Q: What surface does the binder cover on its target, a DUF5648 domain-containing protein from Lactobacillales? Here are the two chains at the outset.
Target sequence: MRRTFKTLSALVVAVASVLFLNRSPVAAEGFELPEKHDYIERLYNPNTGEHLYTPSSFEAATLRNLGWKGEGNAWAIPDMNTLVDGRPNVSRLYNPNTGDHHYTADLNEESYLVSVGWERDFISFPTAGNEGAPVYRLYNPNVKVGSHHYTLDSNERAHLIAVGWKDEGVAFNAYPL
Starting binder, 63 residues: MKIELTEEQMEKVIEILEKADNAEGDKKESGEKIRSDLEEILEAVENGDEEAYEKLKALLRLI

Backbone model:
Amino acid sequence: MRRTFKTLSALVVAVASVLFLNRSPVAAEGFELPEKHDYIERLYNPNTGEHLYTPSSFEAATLRNLGWKGEGNAWAIPDMNTLVDGRPNVSRLYNPNTGDHHYTADLNEESYLVSVGWERDFISFPTAGNEGAPVYRLYNPNVKVGSHHYTLDSNERAHLIAVGWKDEGVAFNAYPL
Amino acid sequence: MKIELTEEQMEKVIEILEKADNAEGDKKESGEKIRSDLEEILEAVENGDEEAYEKLKALLRLI
């Protein structure tokens, strides 16, 4: 049973990755990326099944060189060097007991996770505030690492739900590609 | 302020550097960039830059 789920998850990720990588970047109709913007790269660890999201080109390049699979840009974000008043940042949190990561723009969720032993790993990036498109969060209760998946892609969201991930709704907004 | 890497952290830094230095073909330029960036980060950590240390720590936890 557990091996079947892991094999299915690997197939799902591979299929979604091909669809994601083979699609031309298409901004939402009527949305134009600001002149200054940054990207969040998604990486996949084939050994653990974890998807990692990072604004750091150094982190992404290092992980690719160590065997993580680069899955391209997951979404765009406001330029990290520009102060954007009133927009929350997404914080990346690390669980030292499991090795899992969690991404949240909700300060109450962040505070709760810290109170139960998660640590901020000081990787953060701005949300698009009220602009852009929703990034959906999906939860797999059957794993300890890579328990959450984040995506702009409604087809990927629907597929993950169909294979048993729990839909946790909109995590934050980001610039569509 | 003095920031020292643990033995485990240093072993992971060495692993990154070895893998970067052994990159071949079309990955050689990327490996050289990884080494250069890591050296800059390590210098910042040696000079007491706590933000650089925390970001390095976050990376090393992924290895």
């Amino acid at each position: 049973m557990r091996r079947t789920f892991k094999t299915l998850s690997a197939l799902v990720v591979a299929v979604a990755s091909v669809l994601f990588l083979n699609r031309s970047p298409v901004a939402a109709e009527g949305f134009e990326l600001p002149e200054k913007h940054d990207y969040i790269e998604r990486l996949y660890n084939p050994n653990t099944g974890e998807h990692l999201y990072t604004p750091s080109s150094f982190e992404a390049a290092t992980l690719r060189n160590l065997g993580w699979k680069g899955e391209g840009n997951a979404w765009a974000i406001p330029d990290m060097n520009t102060l954007v008043d009133g927009r929350p940042n997404v914080s990346r949190l690390y669980n030292p007991n499991t090795g899992d990561h969690h991404y949240t723009a909700d300060l109450n969720e962040e505070s709760y996770l810290v109170s139960v032993g998660w640590e901020r790993d000081f990787i953060s990036f701005p949300t698009a505030g009220n602009e852009g498109a929703p990034v959906y969060r999906l939860y797999n209760p059957n794993v300890k690492v890579g328990s959450h998946h984040y995506t702009l892609d409604s087809n990927e969201r629907a597929h993950l739900i169909a294979v048993g991930w729990k839909d946790e709704g909109v995590a934050f907004n980001a610039y569509p590609l | 302020m003095k920031i020292e890497l643990t033995e485990e952290q240093m072993e992971k830094v060495i692993e990154i550097l070895e893998k970067a230095d052994n990159a071949e073909g079309d990955k050689k330029e990327s490996g050289e960039k990884i080494r250069s960036d890591l050296e800059e980060i390590l210098e910042a950590v040696e000079n007491g830059d706590e933000e650089a240390y925390e970001k390095l720590k976050a990376l090393l936890r992924l290895i």

A: Its center is a target helix offering Phe58, Ala61, Thr62, Asn65 and Leu66, mostly greasy with some polar spots. Beside it lie Leu52, Leu63, Trp68 and His101, and at one edge a loop carries acidic Glu119 and Asp121 next to Phe122. The binder is three helices. Helices 1 and 2 lie along the target helix, with Ile16, Ile34, Leu38 and Ile41 supplying greasy contact. Helix 3 brings Leu59 and Leu62 to the hydrophobic patch and Arg61 to Glu119, a salt bridge. Structures and effects alike are computed, not measured by experiment. Each swap is made on the working design, the best so far, and replaces it only if it is predicted to do better.

Q: Round 1 is Asp37Glu, in helix 2, where the binder's Asp37 rests against target Phe58. Does Asp37Glu disrupt the binder's association with the target?

A: No, association is predicted to be essentially unaffected, and the working design stays. Glu37 still touches Phe58. The likely reason is that the two side chains share the same charge and differ by only one carbon.

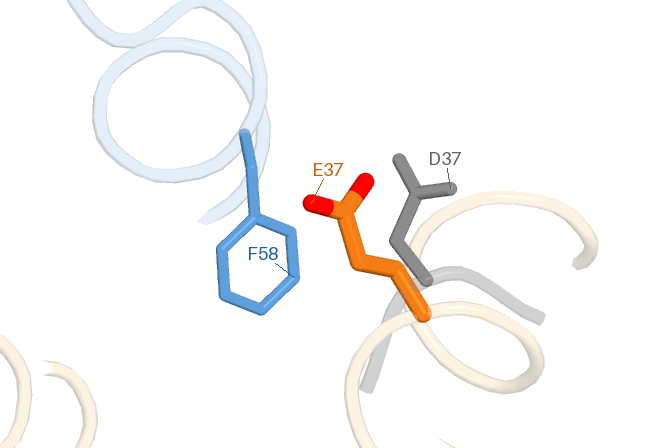
Close-up of Asp37Glu near target Phe58, with the old side chain gray, the new one orange and the target blue. Throughout, dashed lines are the polar contacts of just the one model drawn; the text counts only contacts that most of the models share.

Q: Round 2 is Leu62Ala, in helix 3. Leu62 reaches target Leu52, Glu59, Leu63, Trp68 and His101. Does Leu62Ala weaken or strengthen binding to the target?

A: Neither; it's predicted to hold about steady, so the swap isn't adopted. Ala62 keeps only Leu63, as expected of a much smaller side chain. Arg61 next door gains a modelled salt bridge with target Asp121, which may help offset the loss.

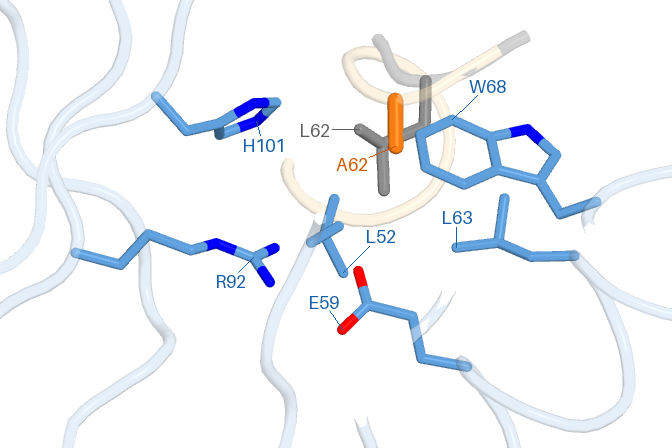
Close-up of Leu62Ala, with target Leu52, Glu59, Leu63, Trp68 and His101 among the residues drawn.

Q: Round 3 pairs Glu54Lys with Leu62Arg, both in helix 3. Glu54 touches target Phe122, and Leu62 has the broad contacts just described. Assuming the Glu54Lys, Leu62Arg variant were built, would it beat the running best at binding the target?

A: Probably not; it's predicted to fall far short, and the working design stands. Lys54 still meets Phe122, while Arg62 touches only Leu63 and His101. Putting a charge into a greasy patch is a plausible cause, but the two swaps aren't separated here.

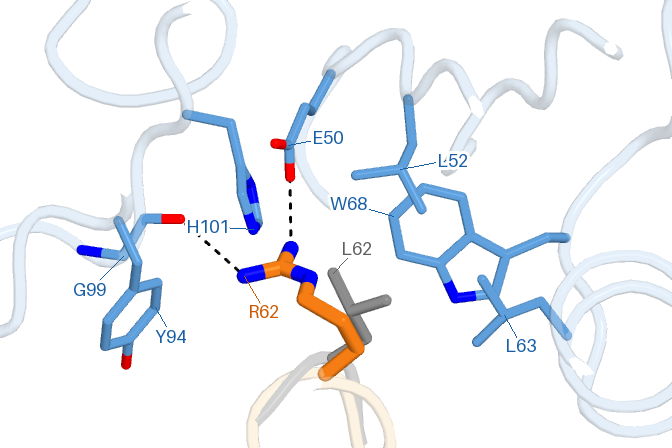
Close-up of Leu62Arg, with target Leu52, Leu63, Trp68 and His101 among the residues drawn.

Q: Round 4 pairs Glu15Pro in helix 1 with Ala58Met in helix 3. Glu15 only grazes target Leu66; Ala58 sits against target Asp121. Does this pair disrupt the binder's association with the target?

A: Yes, association is predicted to be badly disrupted, and neither swap is kept. The model can't place either new side chain with confidence, so there are no contacts to interpret. Proline tends to break helices, which may contribute, but the blame can't be divided.

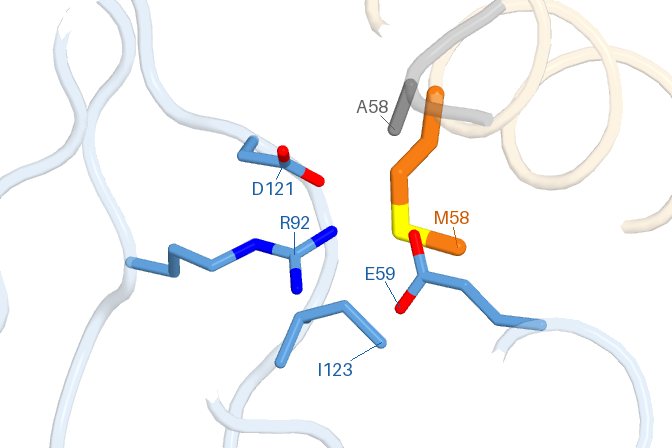
Close-up of Ala58Met, with target Glu59, Arg92, Asp121 and Ile123 drawn.

Q: Round 5 is Ile34His, in helix 2. Ile34 nestles against target Ala61, Thr62 and Asn65. Does Ile34His weaken or strengthen binding to the target?

A: It weakens it, by a large predicted margin, so Ile34 remains. His34 gains a hydrogen bond to Thr62 and touches Phe58 and Ala61, but loses Asn65. The hydrogen bond from the backbone of the binder's Lys19 to Asn65 goes too. One new polar contact apparently doesn't repay what a greasy side chain gave.

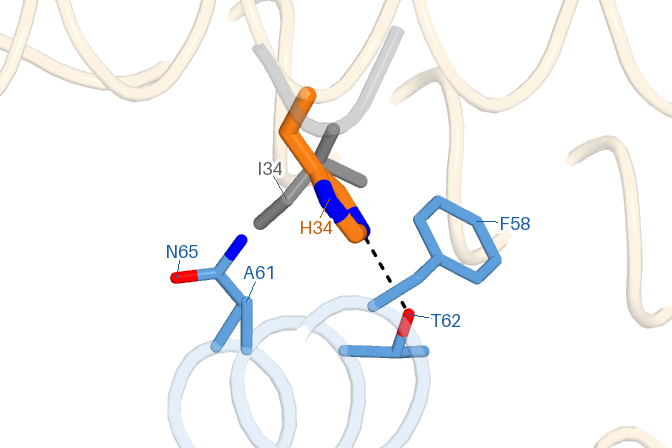
Close-up of Ile34His, with target Phe58, Ala61, Thr62 and Asn65 drawn.

Q: Round 6 is Ile41Leu, in helix 2, where Ile41 presses on target Phe58. Assuming the Ile41Leu variant were built, would it beat the running best at binding the target?

A: Probably not; they'd be about even by prediction, and Ile41 is retained. Leu41 makes a fainter contact with Phe58, and the binder's Leu59 lets go of target Leu63. The two side chains are equally greasy and similar in size, which may be why so little changes.

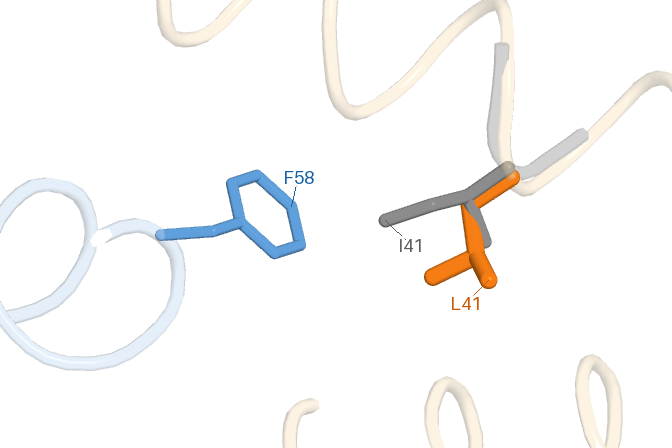
Close-up of Ile41Leu beside target Phe58.

Q: Round 7 is Ile16Val, in helix 1, where Ile16 lies on target Thr62. Does Ile16Val disrupt the binder's association with the target?

A: No, association is predicted to be about the same, and the working design is unchanged. Val16 still covers Thr62. It is one carbon smaller but just as nonpolar, so a near-tie is unsurprising.

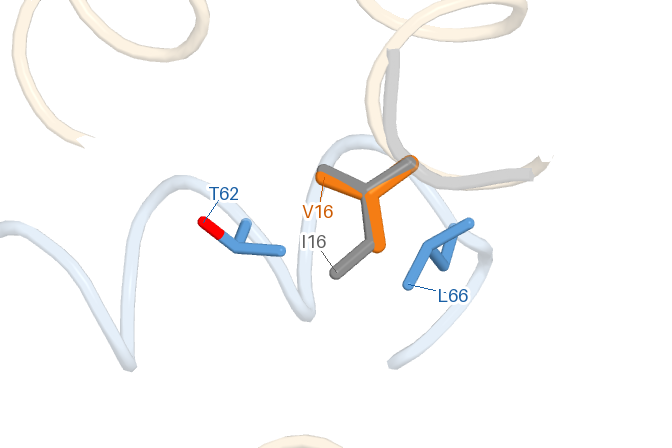
Close-up of Ile16Val, with target Thr62 and Leu66 drawn.

Q: Round 8 pairs Ile41Trp in helix 2 with Glu54Asp in helix 3. Ile41 touches target Phe58 and Glu54 touches target Phe122. Does this pair weaken or strengthen binding to the target?

A: It weakens it, by prediction, and isn't carried forward. Both new residues keep their old partners, but Leu59 loses target Leu63 and Leu62 loses target Trp68. The bulk of tryptophan may shift the neighboring fit, though this round can't separate it from the Glu54 change.

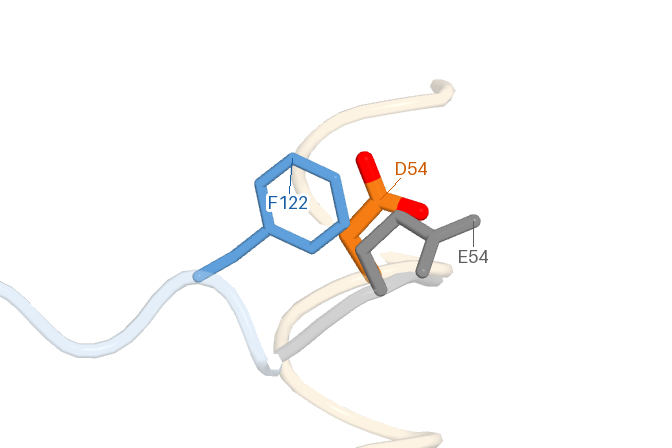
Close-up of Glu54Asp beside target Phe122.

Q: Round 9 pairs Glu15Tyr in helix 1 with Ala58Ser in helix 3. Glu15 grazes target Leu66, and Ala58 rests on target Asp121. Assuming the Glu15Tyr, Ala58Ser variant were built, would it beat the running best at binding the target?

A: Most likely, yes: it's predicted to do better, and both swaps enter the working design. Tyr15 now covers Leu66. Ser58 hydrogen-bonds to Asp121 and to the backbone of Phe122, while Arg61 adds a salt bridge with Asp121. An aromatic ring over a greasy residue and a small hydroxyl at a polar loop both make sense, but their shares are unknown. Some contacts are lost, including Leu62 with Trp68.

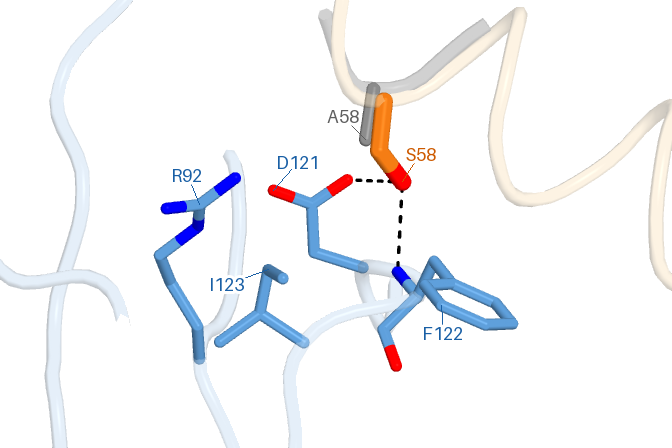
Close-up of Ala58Ser, with target Arg92, Asp121, Phe122 and Ile123 drawn.

Q: Round 10 is Ile34Leu, in helix 2. Ile34 still touches target Ala61, Thr62 and Asn65. Does Ile34Leu disrupt the binder's association with the target?

A: Yes, association is predicted to be strongly disrupted, so Ile34 stays. Leu34 reaches Phe58, Thr62 and Asn65 but misses Ala61. The backbone hydrogen bond to Asn65 passes from Lys19 to Ala20. Since leucine is as greasy as isoleucine, side-chain shape probably matters here, though the contacts alone don't account for so large a drop.

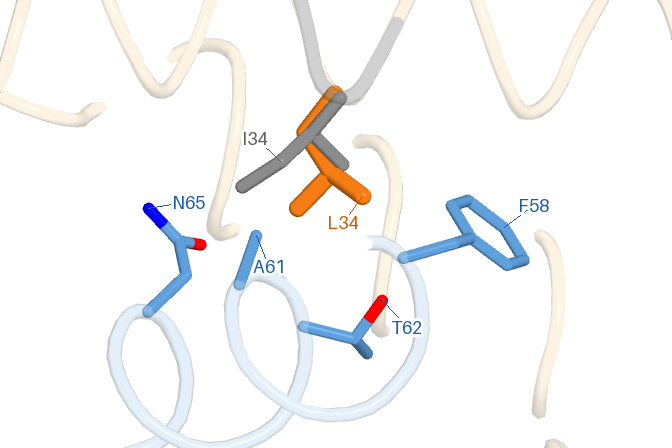
Close-up of Ile34Leu, with target Phe58, Ala61, Thr62 and Asn65 drawn.

Q: Round 11 is Lys55Glu, in helix 3, where Lys55 leans on target Phe122. Does Lys55Glu weaken or strengthen binding to the target?

A: It strengthens it, by prediction, and Glu55 joins the working design. Glu55 keeps the Phe122 contact, and Leu62 touches Trp68 again. The contacts don't really explain the gain: with acidic target residues nearby, charge alone would seem to favor lysine.

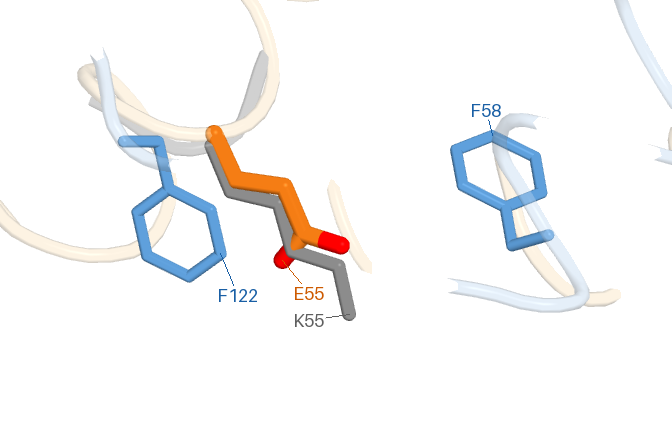
Close-up of Lys55Glu, with target Phe58 and Phe122 drawn.

Q: Round 12 pairs Glu32Lys in helix 2 with Glu54Arg in helix 3. Glu32 has no steady contact with the target, and Glu54 now just brushes Phe122. Assuming the Glu32Lys, Glu54Arg variant were built, would it beat the running best at binding the target?

A: Probably not; they'd be about even by prediction, and neither swap is adopted. Lys32 still has no steady target contact, and Arg54 brushes Phe122 as before. Arg61 loses its salt bridge with Asp121, and Ser58 its packing on Phe122. Both swapped positions sit at the margins, which fits the small effect.

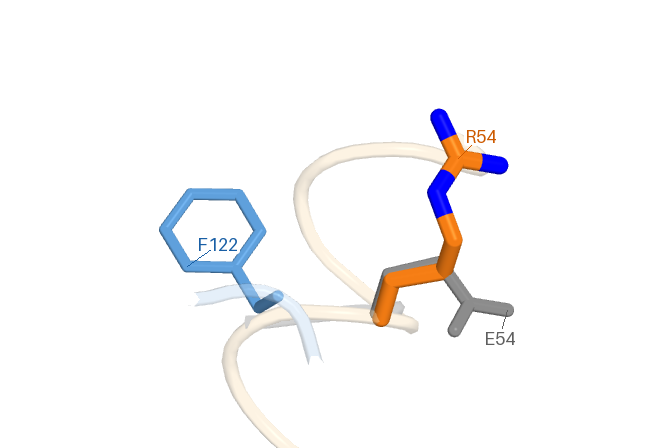
Close-up of Glu54Arg near target Phe122.

Q: Round 13 pairs Ile34Ser with Asp37Glu, both in helix 2. Ile34 covers target Ala61, Thr62 and Asn65; Asp37 touches target Phe58. Does this pair disrupt the binder's association with the target?

A: Yes, association is predicted to be weaker, and the working design stays. Ser34 hydrogen-bonds to Thr62 but loses Ala61 and Asn65, while Glu37 holds Phe58. Asp37Glu alone was near neutral in the starting design, so the lost greasy contact at position 34 is the likelier cause, though not a proven one.

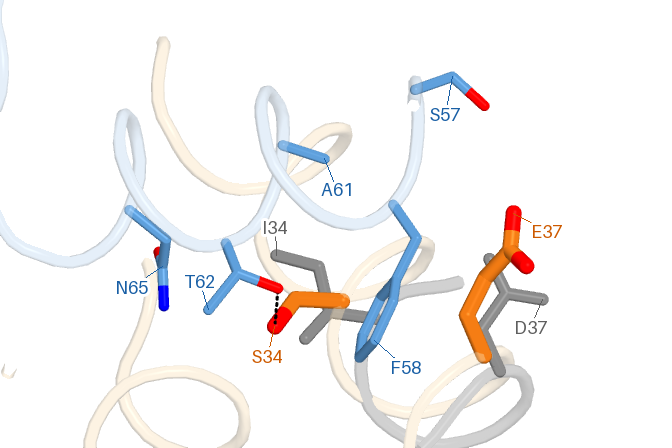
Close-up of Ile34Ser and Asp37Glu, with target Phe58, Ala61, Thr62 and Asn65 among the residues drawn.

Q: Round 14 pairs Tyr15Ile with Ala20Leu, both in helix 1. Tyr15 covers target Leu66, and Ala20 barely meets target Asn65. Does this pair weaken or strengthen binding to the target?

A: It weakens it, by prediction, so Tyr15 and Ala20 remain. Ile15 has no steady target contact. Leu20 does press on Asn65, but Lys19 loses its backbone hydrogen bond there. Losing the tyrosine's reach may matter, as may crowding by the larger Leu20; the pair leaves that open.

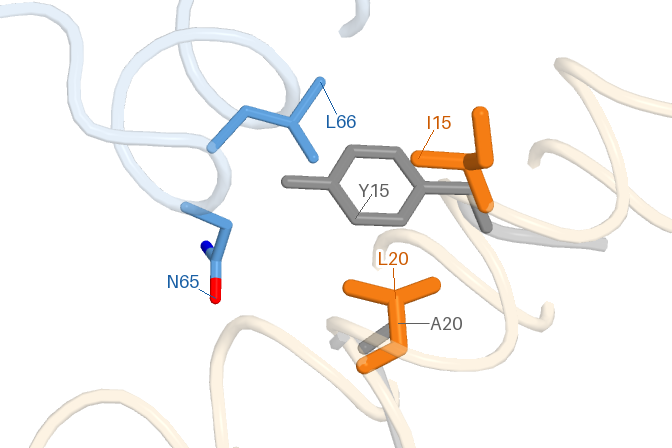
Close-up of Tyr15Ile and Ala20Leu, with target Asn65 and Leu66 drawn.

Q: Round 15 is Glu54Arg by itself, in helix 3, where Glu54 grazes target Phe122. Assuming the Glu54Arg variant were built, would it beat the running best at binding the target?

A: Probably not; the prediction is roughly a tie, and Glu54 is kept. Arg54 packs against Phe122 and hydrogen-bonds to the backbone of Asp121, but Arg61 gives up its salt bridge with Asp121. The gain and the loss may cancel.

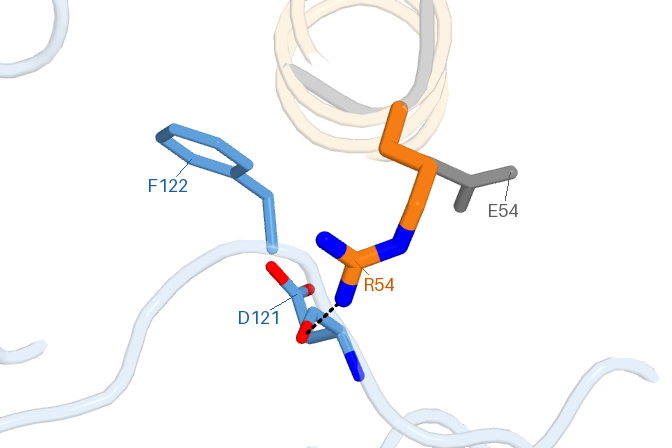
Close-up of Glu54Arg, with target Asp121 and Phe122 drawn.

Q: Round 16 pairs Ile16Phe in helix 1 with Glu55Ile in helix 3. Ile16 lies on target Thr62, and Glu55 on target Phe122. Does this pair disrupt the binder's association with the target?

A: Yes, severely, by prediction, and neither swap is retained. Neither new side chain has a trustworthy position in the model, so contacts can't explain the drop. Phenylalanine may be too bulky for position 16, but the pair doesn't isolate it.

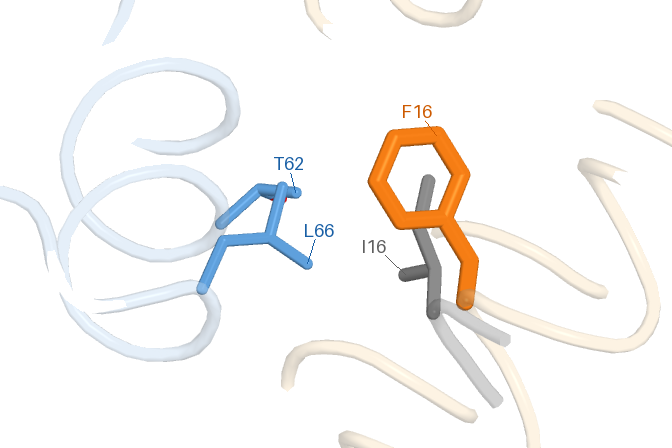
Close-up of Ile16Phe, with target Thr62 and Leu66 drawn.

Q: Round 17 is Glu32Lys alone, in helix 2, where Glu32 has no steady target contact. Does Glu32Lys weaken or strengthen binding to the target?

A: Neither; it's predicted to be about steady, and Glu32 stays. Lys32 doesn't settle on the target either, so even a reversed charge has little to act on.

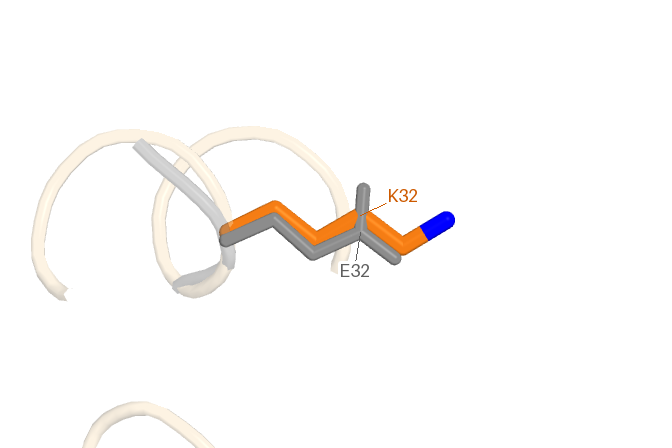
Close-up of Glu32Lys, with no target residue near enough to be drawn.

Q: Which design comes out best overall?

A: The one carrying Glu15Tyr, Ala58Ser and Lys55Glu, predicted to bind far better than the start.
Final binder: MKIELTEEQMEKVIYILEKADNAEGDKKESGEKIRSDLEEILEAVENGDEEAYEELKSLLRLI

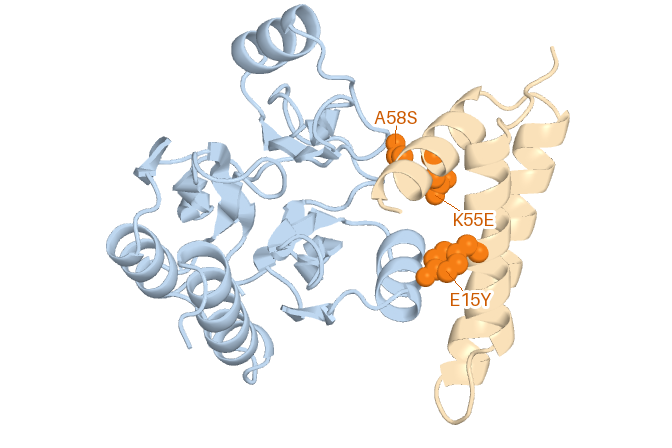
The whole final complex, target pale blue and binder pale orange, with side chains that differ from the start as orange spheres.

Q: So what does this target want from a binder?

A: The predictions favor isoleucine at position 34, against Ala61, Thr62 and Asn65 of the target. Histidine and leucine each cost a great deal there, and serine did poorly in a pair. Position 16 wants a modest greasy side chain: valine matches isoleucine, while phenylalanine is suspect. Position 41 accepts isoleucine or leucine against Phe58, with tryptophan doubtful. Either acid serves at 37.

Tyrosine at 15, over Leu66, and serine at 58, by the Asp121 and Phe122 loop, came as a winning pair, so their separate worth is unsettled. Glutamate at 55 is favored on its own, for reasons the contacts leave unclear. Position 62 tolerates a cut to alanine, at least in the starting design, but arginine there is a risk. Arg61, bridging Glu119 and Asp121, was never varied, yet its charge suits that acidic edge. Positions 32 and 54 offer little leverage: reversing either charge alone changed almost nothing. Above all, avoid proline within the helices, bulk in tight spots, and trading greasy contact for a single hydrogen bond.